# Antibody Fv mutations at the surface of a Phenylobacterium cupin

The starting design was an antibody Fv that sat against a cupin domain-containing protein from Phenylobacterium, with CDR-L1 on the target's strands and the heavy chain on neighbouring loops. All structures and binding changes described here were computed, and none was confirmed by measurement. Residues are numbered sequentially along each chain, rather than by an antibody scheme.

Target sequence: MAHLAVKNVSTLNLASLAQELSGAWGRSVLGDVGGVKLKLFRTDGQGLDPEVHEDWAEALLMVEGDLTLVLDGEDVRLSAGDLQLIPAGCVHAIRPGAKAAFLLFDPEP

Starting design: VH: EVQLEESGPELVKPGASVKISCKASGYDITRGVINWLRQKPGQGLEWIGWVHRQHSFSNEKFKDKATLTADTSSSIVYMHLSSLTSDDNAVYFCTRVNRYRPLAYWGEGTLLTVSS VL: DILMTQTPLSLPVSLGDQASISCRSSQSELYGFRPPYVEWYLQKPGQSPTLLIYKNSKPNSGVPDRFSGSGSGTDFTLKISRVEAEDLGVYYCFQDYNGRLTFGAGTKLEVK

Predicted complex (target, then binder):
């Protein structure tokens, strides 16, 4: 089990932390669990251009608001509480116009 | 062993179109991205775009110049260049770069000459 | 759009010298899922570029240990501890930022 490398383990409220982030892709790296980074993001309008990773999958957990994720050309509308896996090799993007906060799981800082 | 084999040199007239190919061997083309770049004489490298299966993403500068496609059954990636001028004189490279793994493979380049 | 600014653009050396090439990304604030990595390529005359360094500092297979990469954020450096004749050519830094590839203008490493 990965552990946060602090003397006391803190309980984190994602919604509260997200409110402190800038809507211009504000980010906070919350931890590392077995090499998987837990990253909180907030975005206010700017999308994500298409990208693809052949060597790893990602997971996106919606915390607040809505966004449209494009997976291999197909729109997927996500809202708070939704968890979306993004398989390795899947071309993915986020359409502009989202006002959302989400937790991303992937192996990169 | 991964290899990228580009089509041979092209000599064309202004206004013409050309289709440059990049044949991949030694890996599953559906599991990676092929990028196209160009290098004008004496200049650096310019990114044109990439293709992954039926998807592509291009540098805005080239969206009206280059169309990128793949034939996954034959393991060939294509770049169609239109409305050619002498400004398009360059060597065009196909490459598979992977910033997370040291699996960067480059074609030997396709020389395109647009003569007036 | 990101600019990768390399300095110097020309680096004359004597064989055996140490060489240092700098690369600065214009991206000062991150957006997207992750910070970009820098890669370093060498292009010898008449050849395709070859990968030297990836993930800022990791050598590609077969790259001599005289090559080292360092840096983070917006500032990155490639060092060659003792330049050999086979090291001459044009060095490019490279960044894949959210699916967009950007190369520096290149640094020509050449004999004085």
């Amino acid at each position: 089990m990965a552990h946060l490398a602090v003397k006391n383990v803190s309980t984190l409220n994602l919604a509260s932390l997200a409110q402190e982030l800038s809507g211009a892709w504000g980010r906070s790296v919350l931890g590392d669990v077995g090499g998987v980074k837990l990253k909180l993001f907030r975005t206010d309008g700017q999308g994500l251009d298409p990208e693809v990773h052949e060597d790893w999958a990602e997971a996106l957990l919606m915390v607040e608001g809505d966004l449209t994720l494009v997976l291999d050309g197909e729109d997927v509308r996500l809202s708070a509480g939704d968890l979306q896996l993004i398989p390795a090799g899947c071309v993915h993007a986020i359409r502009p116009g989202a006002k959302a906060a989400f937790l991303l799981f992937d192996p990169e800082p | 062993e991964v290899q990228l084999e580009e089509s041979g040199p092209e000599l064309v007239k202004p206004g013409a179109s050309v289709k440059i190919s990049c044949k991949a061997s030694g890996y599953d083309i559906t599991r990676g991205v092929i990028n196209w770049l160009r290098q004008k004489p004496g200049q650096g490298l310019e990114w044109i775009g990439w293709v992954h299966r039926q998807h592509s993403f291009s540098n805005e500068k080239f969206k009206d110049k280059a169309t990128l496609t793949a034939d996954t059954s034959s393991s060939i990636v294509y770049m169609h260049l239109s409305s050619l001028t002498s400004d398009d004189n360059a060597v065009y490279f196909c490459t598979r770069v992977n910033r997370y793994r040291p699996l960067a493979y480059w074609g030997e380049g396709t020389l395109l000459t647009v003569s007036s | 759009d990101i600019l990768m600014t390399q300095t110097p653009l020309s680096l004359p050396v004597s064989l055996g010298d140490q060489a240092s090439i700098s690369c600065r990304s214009s991206q000062s604030e991150l957006y997207g899922f992750r910070p970009p990595y820098v890669e370093w390529y060498l292009q010898k005359p008449g050849q395709s570029p070859t990968l030297l360094i990836y993930k800022n500092s990791k050598p590609n297979s077969g790259v001599p240990d005289r090559f080292s990469g360092s840096g983070s954020g917006t500032d990155f450096t490639l060092k060659i501890s003792r330049v050999e004749a086979e090291d001459l050519g044009v060095y490019y830094c490279f960044q894949d930022y959210n699916g967009r590839l950007t190369f520096g203008a290149g640094t020509k490493l050449e004999v004085k």

In CDR-L1, light F33 lay against target W25, L48, I94, F102 and L104, while light R34 faced acidic side chains. CDR-H2 covered target P50, V52 and V91, and CDR-H3 reached target D55, W56 and E108. Each round mutated the best design so far, called the reference.

## 1. Heavy R31K/light R34H

Heavy R31, in CDR-H1, grazed target E54. Light R34 formed salt bridges with target E51, E58 and D106, but lay near the positive K39. The model predicted improved binding, and this variant became the reference.

Light H34 hydrogen-bonded to target E58 and D106 and still packed against H53 and E108, while heavy K31 remained peripheral. Relieving repulsion from target K39 may have helped in this setting, although neither mutation was tested alone.

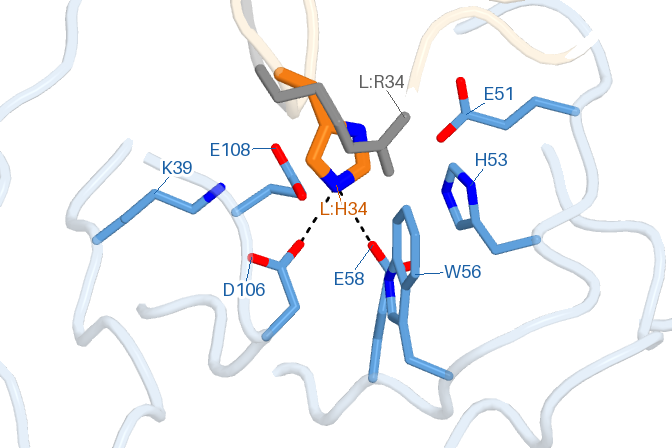
Light R34H near target K39, E58 and D106, with the old side chain gray, the new one orange and target residues blue. The close-ups each come from a single predicted structure, whose polar contacts are dashed; some don't hold up in repeat predictions, and the text doesn't count them.

## 2. Heavy H55F/light Y31R/light H34R

Heavy H55 hydrogen-bonded to target D72, light Y31 rested on target W25 and Q46, and light H34 bonded to target E58 and D106. Computed binding was about level with the reference, which was retained.

Heavy F55 packed on target D72, G73 and V91 without the hydrogen bond, and light R31 left target W25. Light R34 recovered its salt bridges along with its proximity to target K39. Gains and losses may have cancelled.

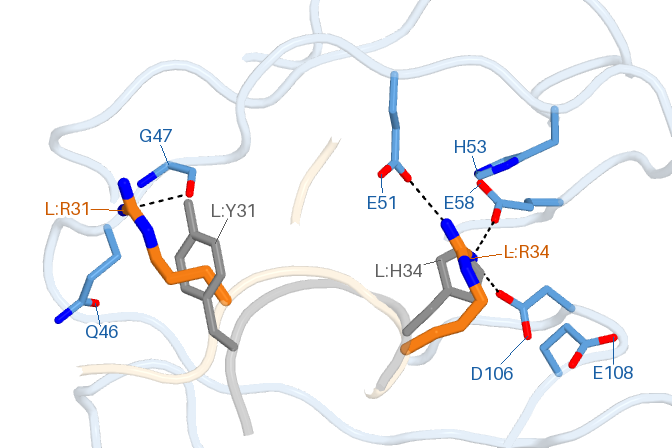
Light H34R/light Y31R with target Q46, E51, E58 and D106.

## 3. Heavy G32R/light Y37R

Heavy G32 only brushed target E54, and light Y37 hydrogen-bonded to target E108. The variant was predicted to bind less well than the reference and was discarded.

Heavy R32 paired with target D55 and light R37 with target E108. However, the existing salt bridges from heavy R96 to target E54 and light K55 to target E108 disappeared, as did the backbone bond from light F33 to target K39. The added cations apparently competed for acids that already had partners.

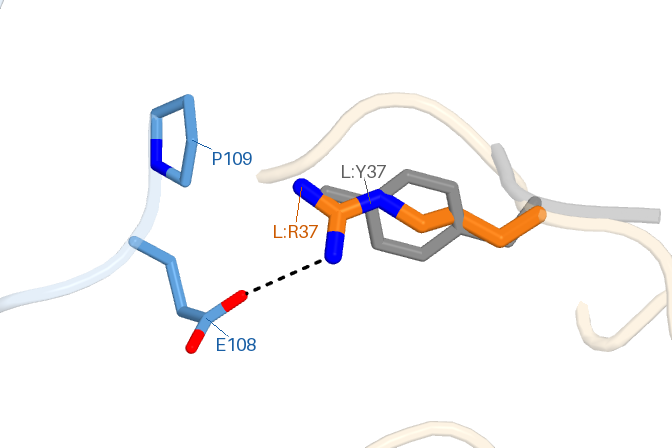
Light Y37R beside target E108 and P109.

## 4. Heavy Y100I/heavy R101G/light G32D

In CDR-H3, heavy Y100 packed on target W56 and E108, and heavy R101 bridged to target E54 and D55. Light G32 skimmed target W25, R27, F41 and L48. The prediction was a far worse binder, and the reference stood.

No reliable complex emerged, so new contacts could not be assigned. Removing an aromatic ring and salt bridges while placing an acid beside hydrophobic residues offered several plausible causes.

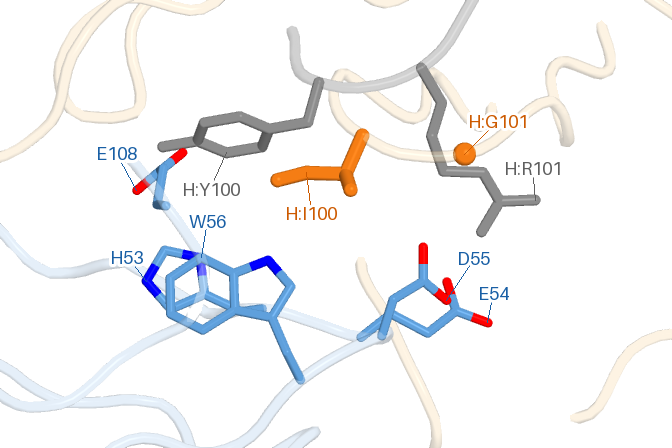
Heavy Y100I/heavy R101G with target E54, D55, W56 and E108.

## 5. Heavy W50Q/heavy Y100W

Heavy W50, in CDR-H2, covered target P50 and V91, and heavy Y100 lay on target W56 and E108. In the model, this mutant looked like a large step backward and was dropped.

Its placement was again uncertain. Glutamine probably could not replace the broad nonpolar face of heavy W50, but the bulkier ring at heavy 100 may also have contributed.

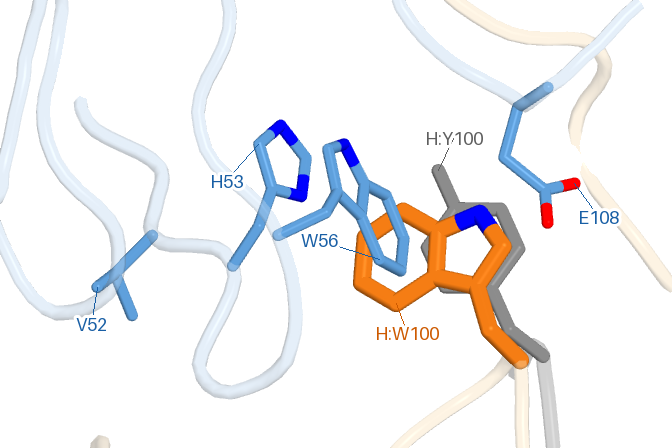
Heavy Y100W near target W56 and E108.

## 6. Heavy H55Q/heavy R101Y/light G32Y

Heavy H55 contacted target D72 and V91, heavy R101 paired with target E54 and D55, and light G32 lay near target W25. The model returned sharply impaired binding, leaving the reference unchanged.

Heavy Q55 preserved the histidine's contacts, but both tyrosines made only glancing ones. The heavy 101 salt bridges were gone, and light H34 exchanged its hydrogen bonds to target E58 and D106 for one to E108. Weaker engagement of the acidic surface was a likely cost.

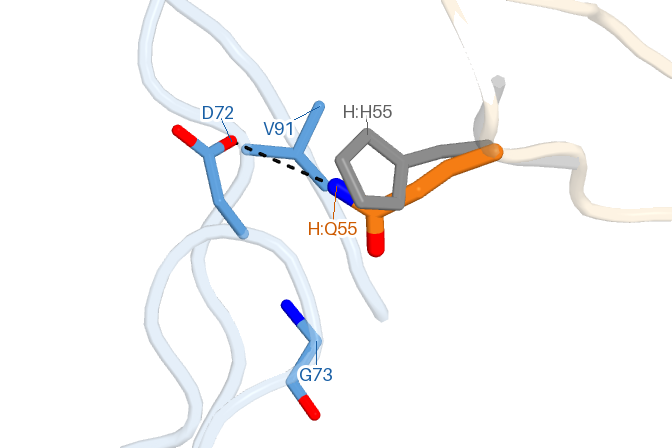
Heavy H55Q with target D72, G73 and V91.

## 7. Light F33W/light R100N

Light F33 occupied the hydrophobic patch and bonded through its backbone to target K39. Light R100, in CDR-L3, paired with target D49. Against the reference, the computed outcome was strongly negative, and both mutations were rejected.

Light W33 reached target F41, L60 and H92 but lost W25 and the K39 bond, suggesting that the larger ring sat differently. Light N100 made no lasting contact, so the missing salt bridge could equally have mattered.

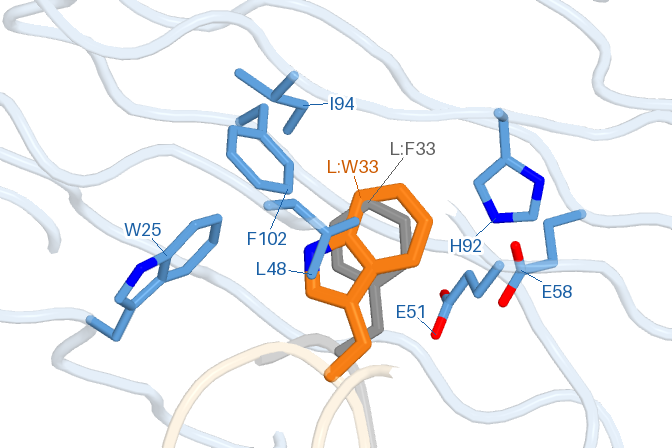
Light F33W among target W25, L48, H92, I94 and F102.

## 8. Light H34S/light N98W

Light H34 bonded to target E58 and D106, while light N98, in CDR-L3, packed on target L48. The variant was a worse predicted binder and did not replace the reference.

Light S34 made only marginal contacts, presumably being too short to reach those acids. Light W98 skirted the target loop from L48 to E51 without packing firmly, so its bulk offered little compensation.

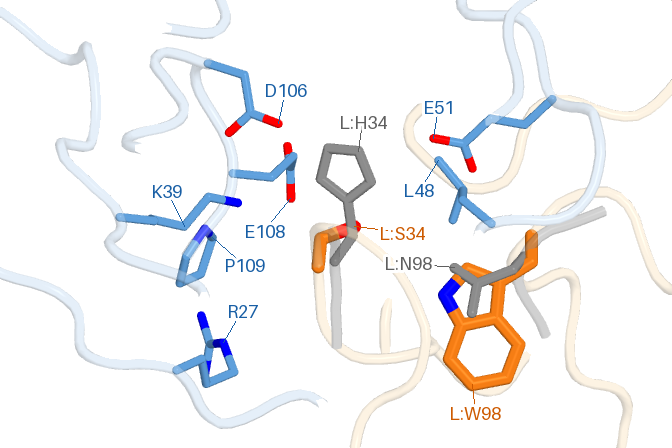
Light H34S/light N98W with target K39, L48, E51 and D106.

## 9. Heavy F57K/heavy R99Q/light H34R

Heavy F57 lay on target D49 and P50, heavy R99 paired with target E51, and light H34 bonded to target E58 and D106. The result was a much poorer binder by prediction, and the reference was kept.

The model found no dependable binding position. Because light H34R had been tolerated in round 2, suspicion fell on the heavy mutations, which removed a ring stacked on proline and a salt bridge.

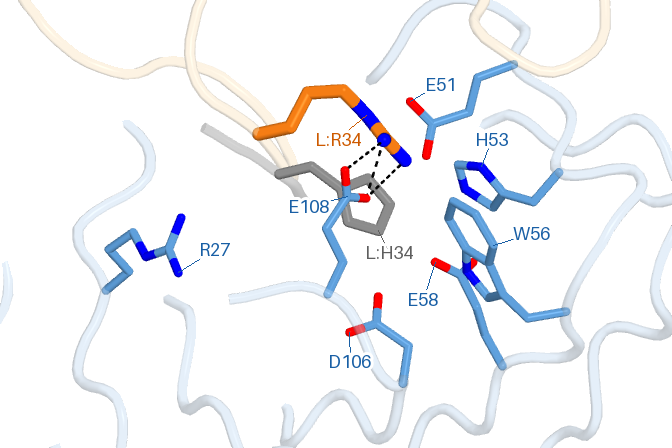
Light H34R near target E51, H53, E58 and D106.

## 10. Light Y31R/light P35D

Both positions belonged to CDR-L1, where light Y31 packed on target W25 and Q46 and light P35 grazed target R27 and P109. This mutant looked like an improvement in the model and became the reference.

Light D35 formed a salt bridge with target R27 and a backbone hydrogen bond with P109. Light R31 made only faint contacts, but light G32 gained a backbone bond to target W25, and light F33 reached target F41. Aspartate plausibly helped by supplying a complementary charge and the backbone NH that proline lacks, although its effect was not isolated.

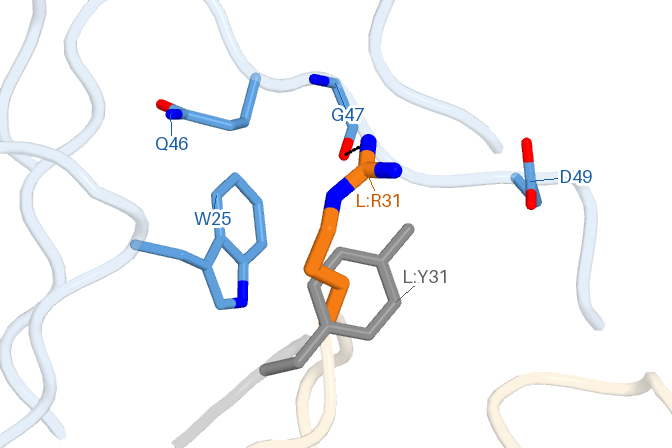
Light Y31R with target W25, Q46, G47 and D49.

## 11. Light G32N/light D35W

Light G32 bonded to target W25 through its backbone, and light D35 paired with target R27. The model indicated impaired binding, so neither mutation was kept.

Light N32 made backbone bonds to target W25 and R27. Light W35 retained the bond to target P109 but lost the salt bridge, consistent with the charge at light 35 being useful.

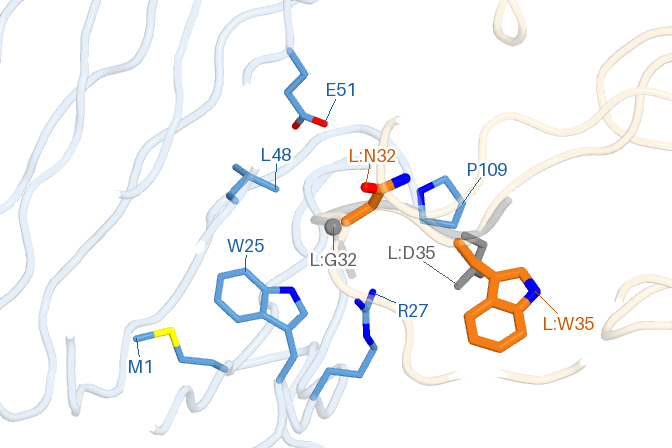
Light G32N/light D35W with target W25, R27 and P109.

## 12. Heavy Y100W/light L30N/light F33Y

Heavy Y100 contacted target W56 and E108, light L30 brushed target W25, and light F33 filled the hydrophobic patch. Computed binding fell below that of the reference, which remained in place.

Heavy W100 extended to target D55 and P107, while light N30 stayed marginal. Light Y33 lost target I94 and the K39 bond, and neighbouring light G32 and H34 also lost hydrogen bonds. The added hydroxyl may have unsettled CDR-L1.

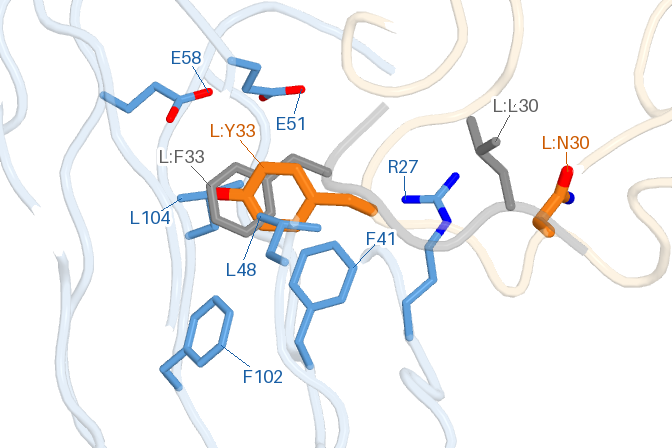
Light F33Y/light L30N with target R27, F41, L48 and F102.

## 13. Heavy Y100P/light G32A

Heavy Y100 spanned target W56 and E108, and light G32 held its backbone bond to target W25. The variant was expected to bind less well than the reference and was set aside.

Heavy P100 kept only target W56, light A32 lost the backbone bond, and light K55 parted from target E108. Proline may have constrained CDR-H3, or the methyl group may have disfavored a CDR-L1 conformation accessible to glycine.

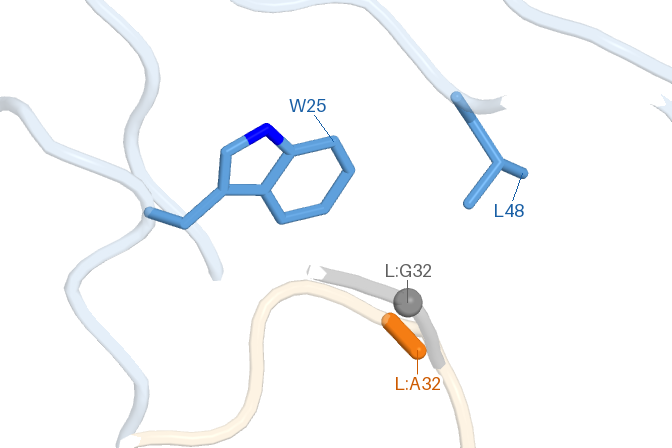
Light G32A near target W25 and L48.

## 14. Heavy H52T/light F33R

Heavy H52 packed on target V52, G89 and V91, and light F33 on a patch including target F41, F102 and L104. The prediction was far weaker binding, and the reference was unchanged.

The complex could not be modelled with confidence. Burying arginine among nonpolar side chains was probably costly, and threonine may have covered the target valines less fully.

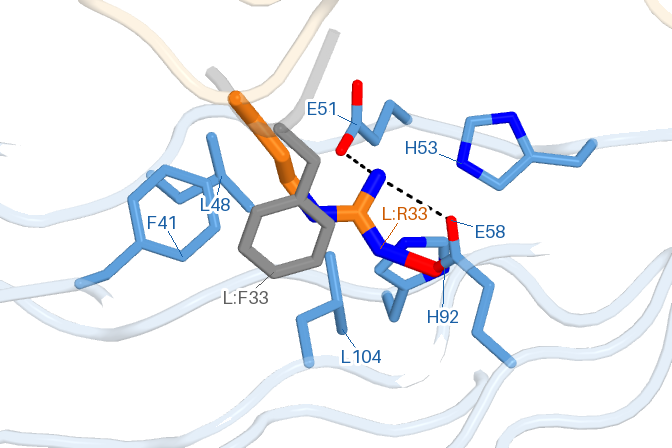
Light F33R with target F41, L48, E58 and L104.

## 15. Heavy Y100L/light F33L

Heavy Y100 rested on target W56 and E108, while light F33 reached across the patch from target W25 to I94. The double leucine mutant looked like a step backward computationally and was not adopted.

Heavy L100 kept its predecessor's partners and added target P109. Light L33 preserved the bond to target K39 but lost W25 and I94. Hydrophobicity alone seemed insufficient, with ring shape probably mattering at one or both positions.

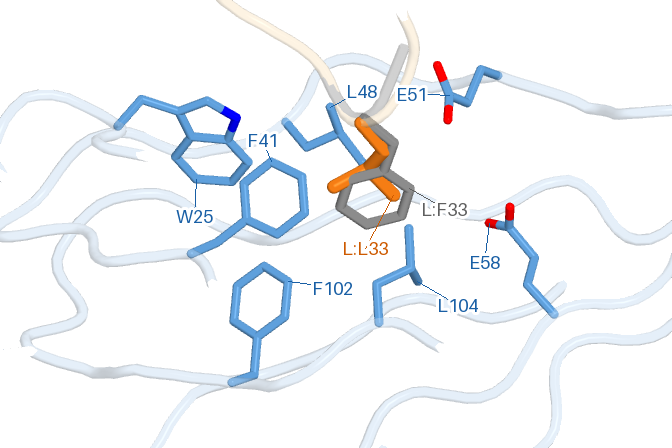
Light F33L among target W25, F41, L48, F102 and L104.

## 16. Heavy R99I/light H34R/light G99Q

Heavy R99 and light G99 had no persistent target contacts in this reference, whereas light H34 bonded to target E58 and D106. The model predicted improved binding, and all three mutations were carried forward.

Light Q99 packed on target E51 and hydrogen-bonded to the V52 backbone. Light R34 paired with target D106 and bonded to the P107 backbone, despite again lying near K39. Heavy I99 stayed unengaged. The new contact from CDR-L3 was a plausible benefit, but the contributions could not be separated.

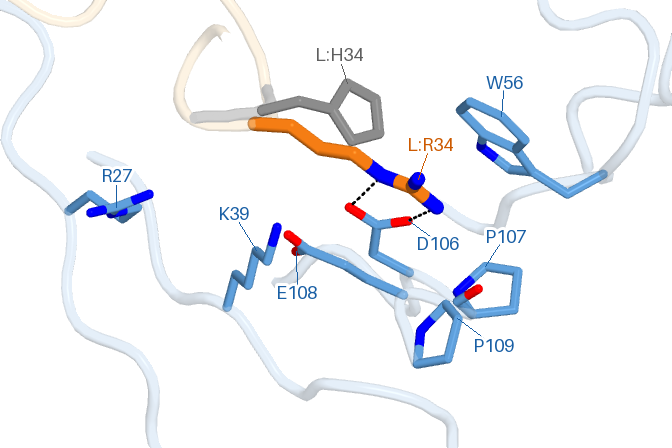
Light H34R with target K39, W56, D106 and P107.

## The final design and the target's preferences

The round 16 variant was the best overall, with a confidently modelled interface and far better predicted binding than the start. It carried heavy R31K/heavy R99I/light Y31R/light P35D/light G99Q, and light 34 had returned to arginine.

Final design: VH: EVQLEESGPELVKPGASVKISCKASGYDITKGVINWLRQKPGQGLEWIGWVHRQHSFSNEKFKDKATLTADTSSSIVYMHLSSLTSDDNAVYFCTRVNIYRPLAYWGEGTLLTVSS VL: DILMTQTPLSLPVSLGDQASISCRSSQSELRGFRDPYVEWYLQKPGQSPTLLIYKNSKPNSGVPDRFSGSGSGTDFTLKISRVEAEDLGVYYCFQDYNQRLTFGAGTKLEVK

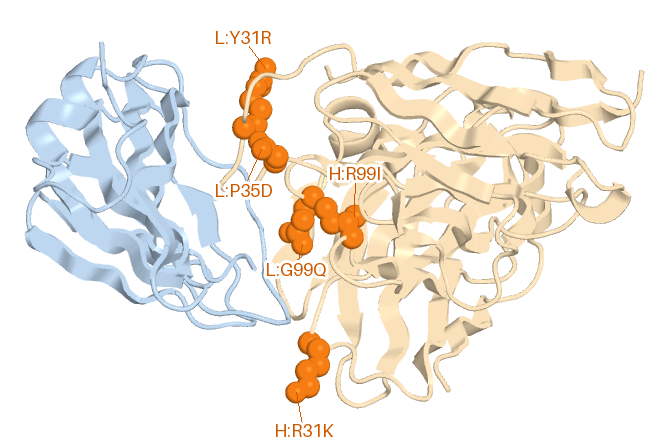
The final complex, with the target pale blue, the binder pale orange and side chains that differ from the start as orange spheres.

Since mutations always came in groups, preferences at single positions remain inferences. On the target's strands, the predictions favor phenylalanine at light 33 against W25, F41, F102 and L104, flanked by glycine at light 32. They favor histidine or arginine at light 34, long enough to reach target D106, and aspartate at light 35 opposite target R27.

On the target's loops, they favor rings at heavy W50, H52 and F57 over P50, V52 and V91, and tyrosine at heavy 100 against W56. Heavy R96, heavy R101 and light R100 supply positive charge for target E54, D55 and D49, while glutamine at light 99 can bond to the target V52 backbone.

The predictions argue against resizing or charging light 33, enlarging light 32, stripping the rings from CDR-H2 or heavy 100, removing established salt bridges, and crowding more arginines around acids that are already paired.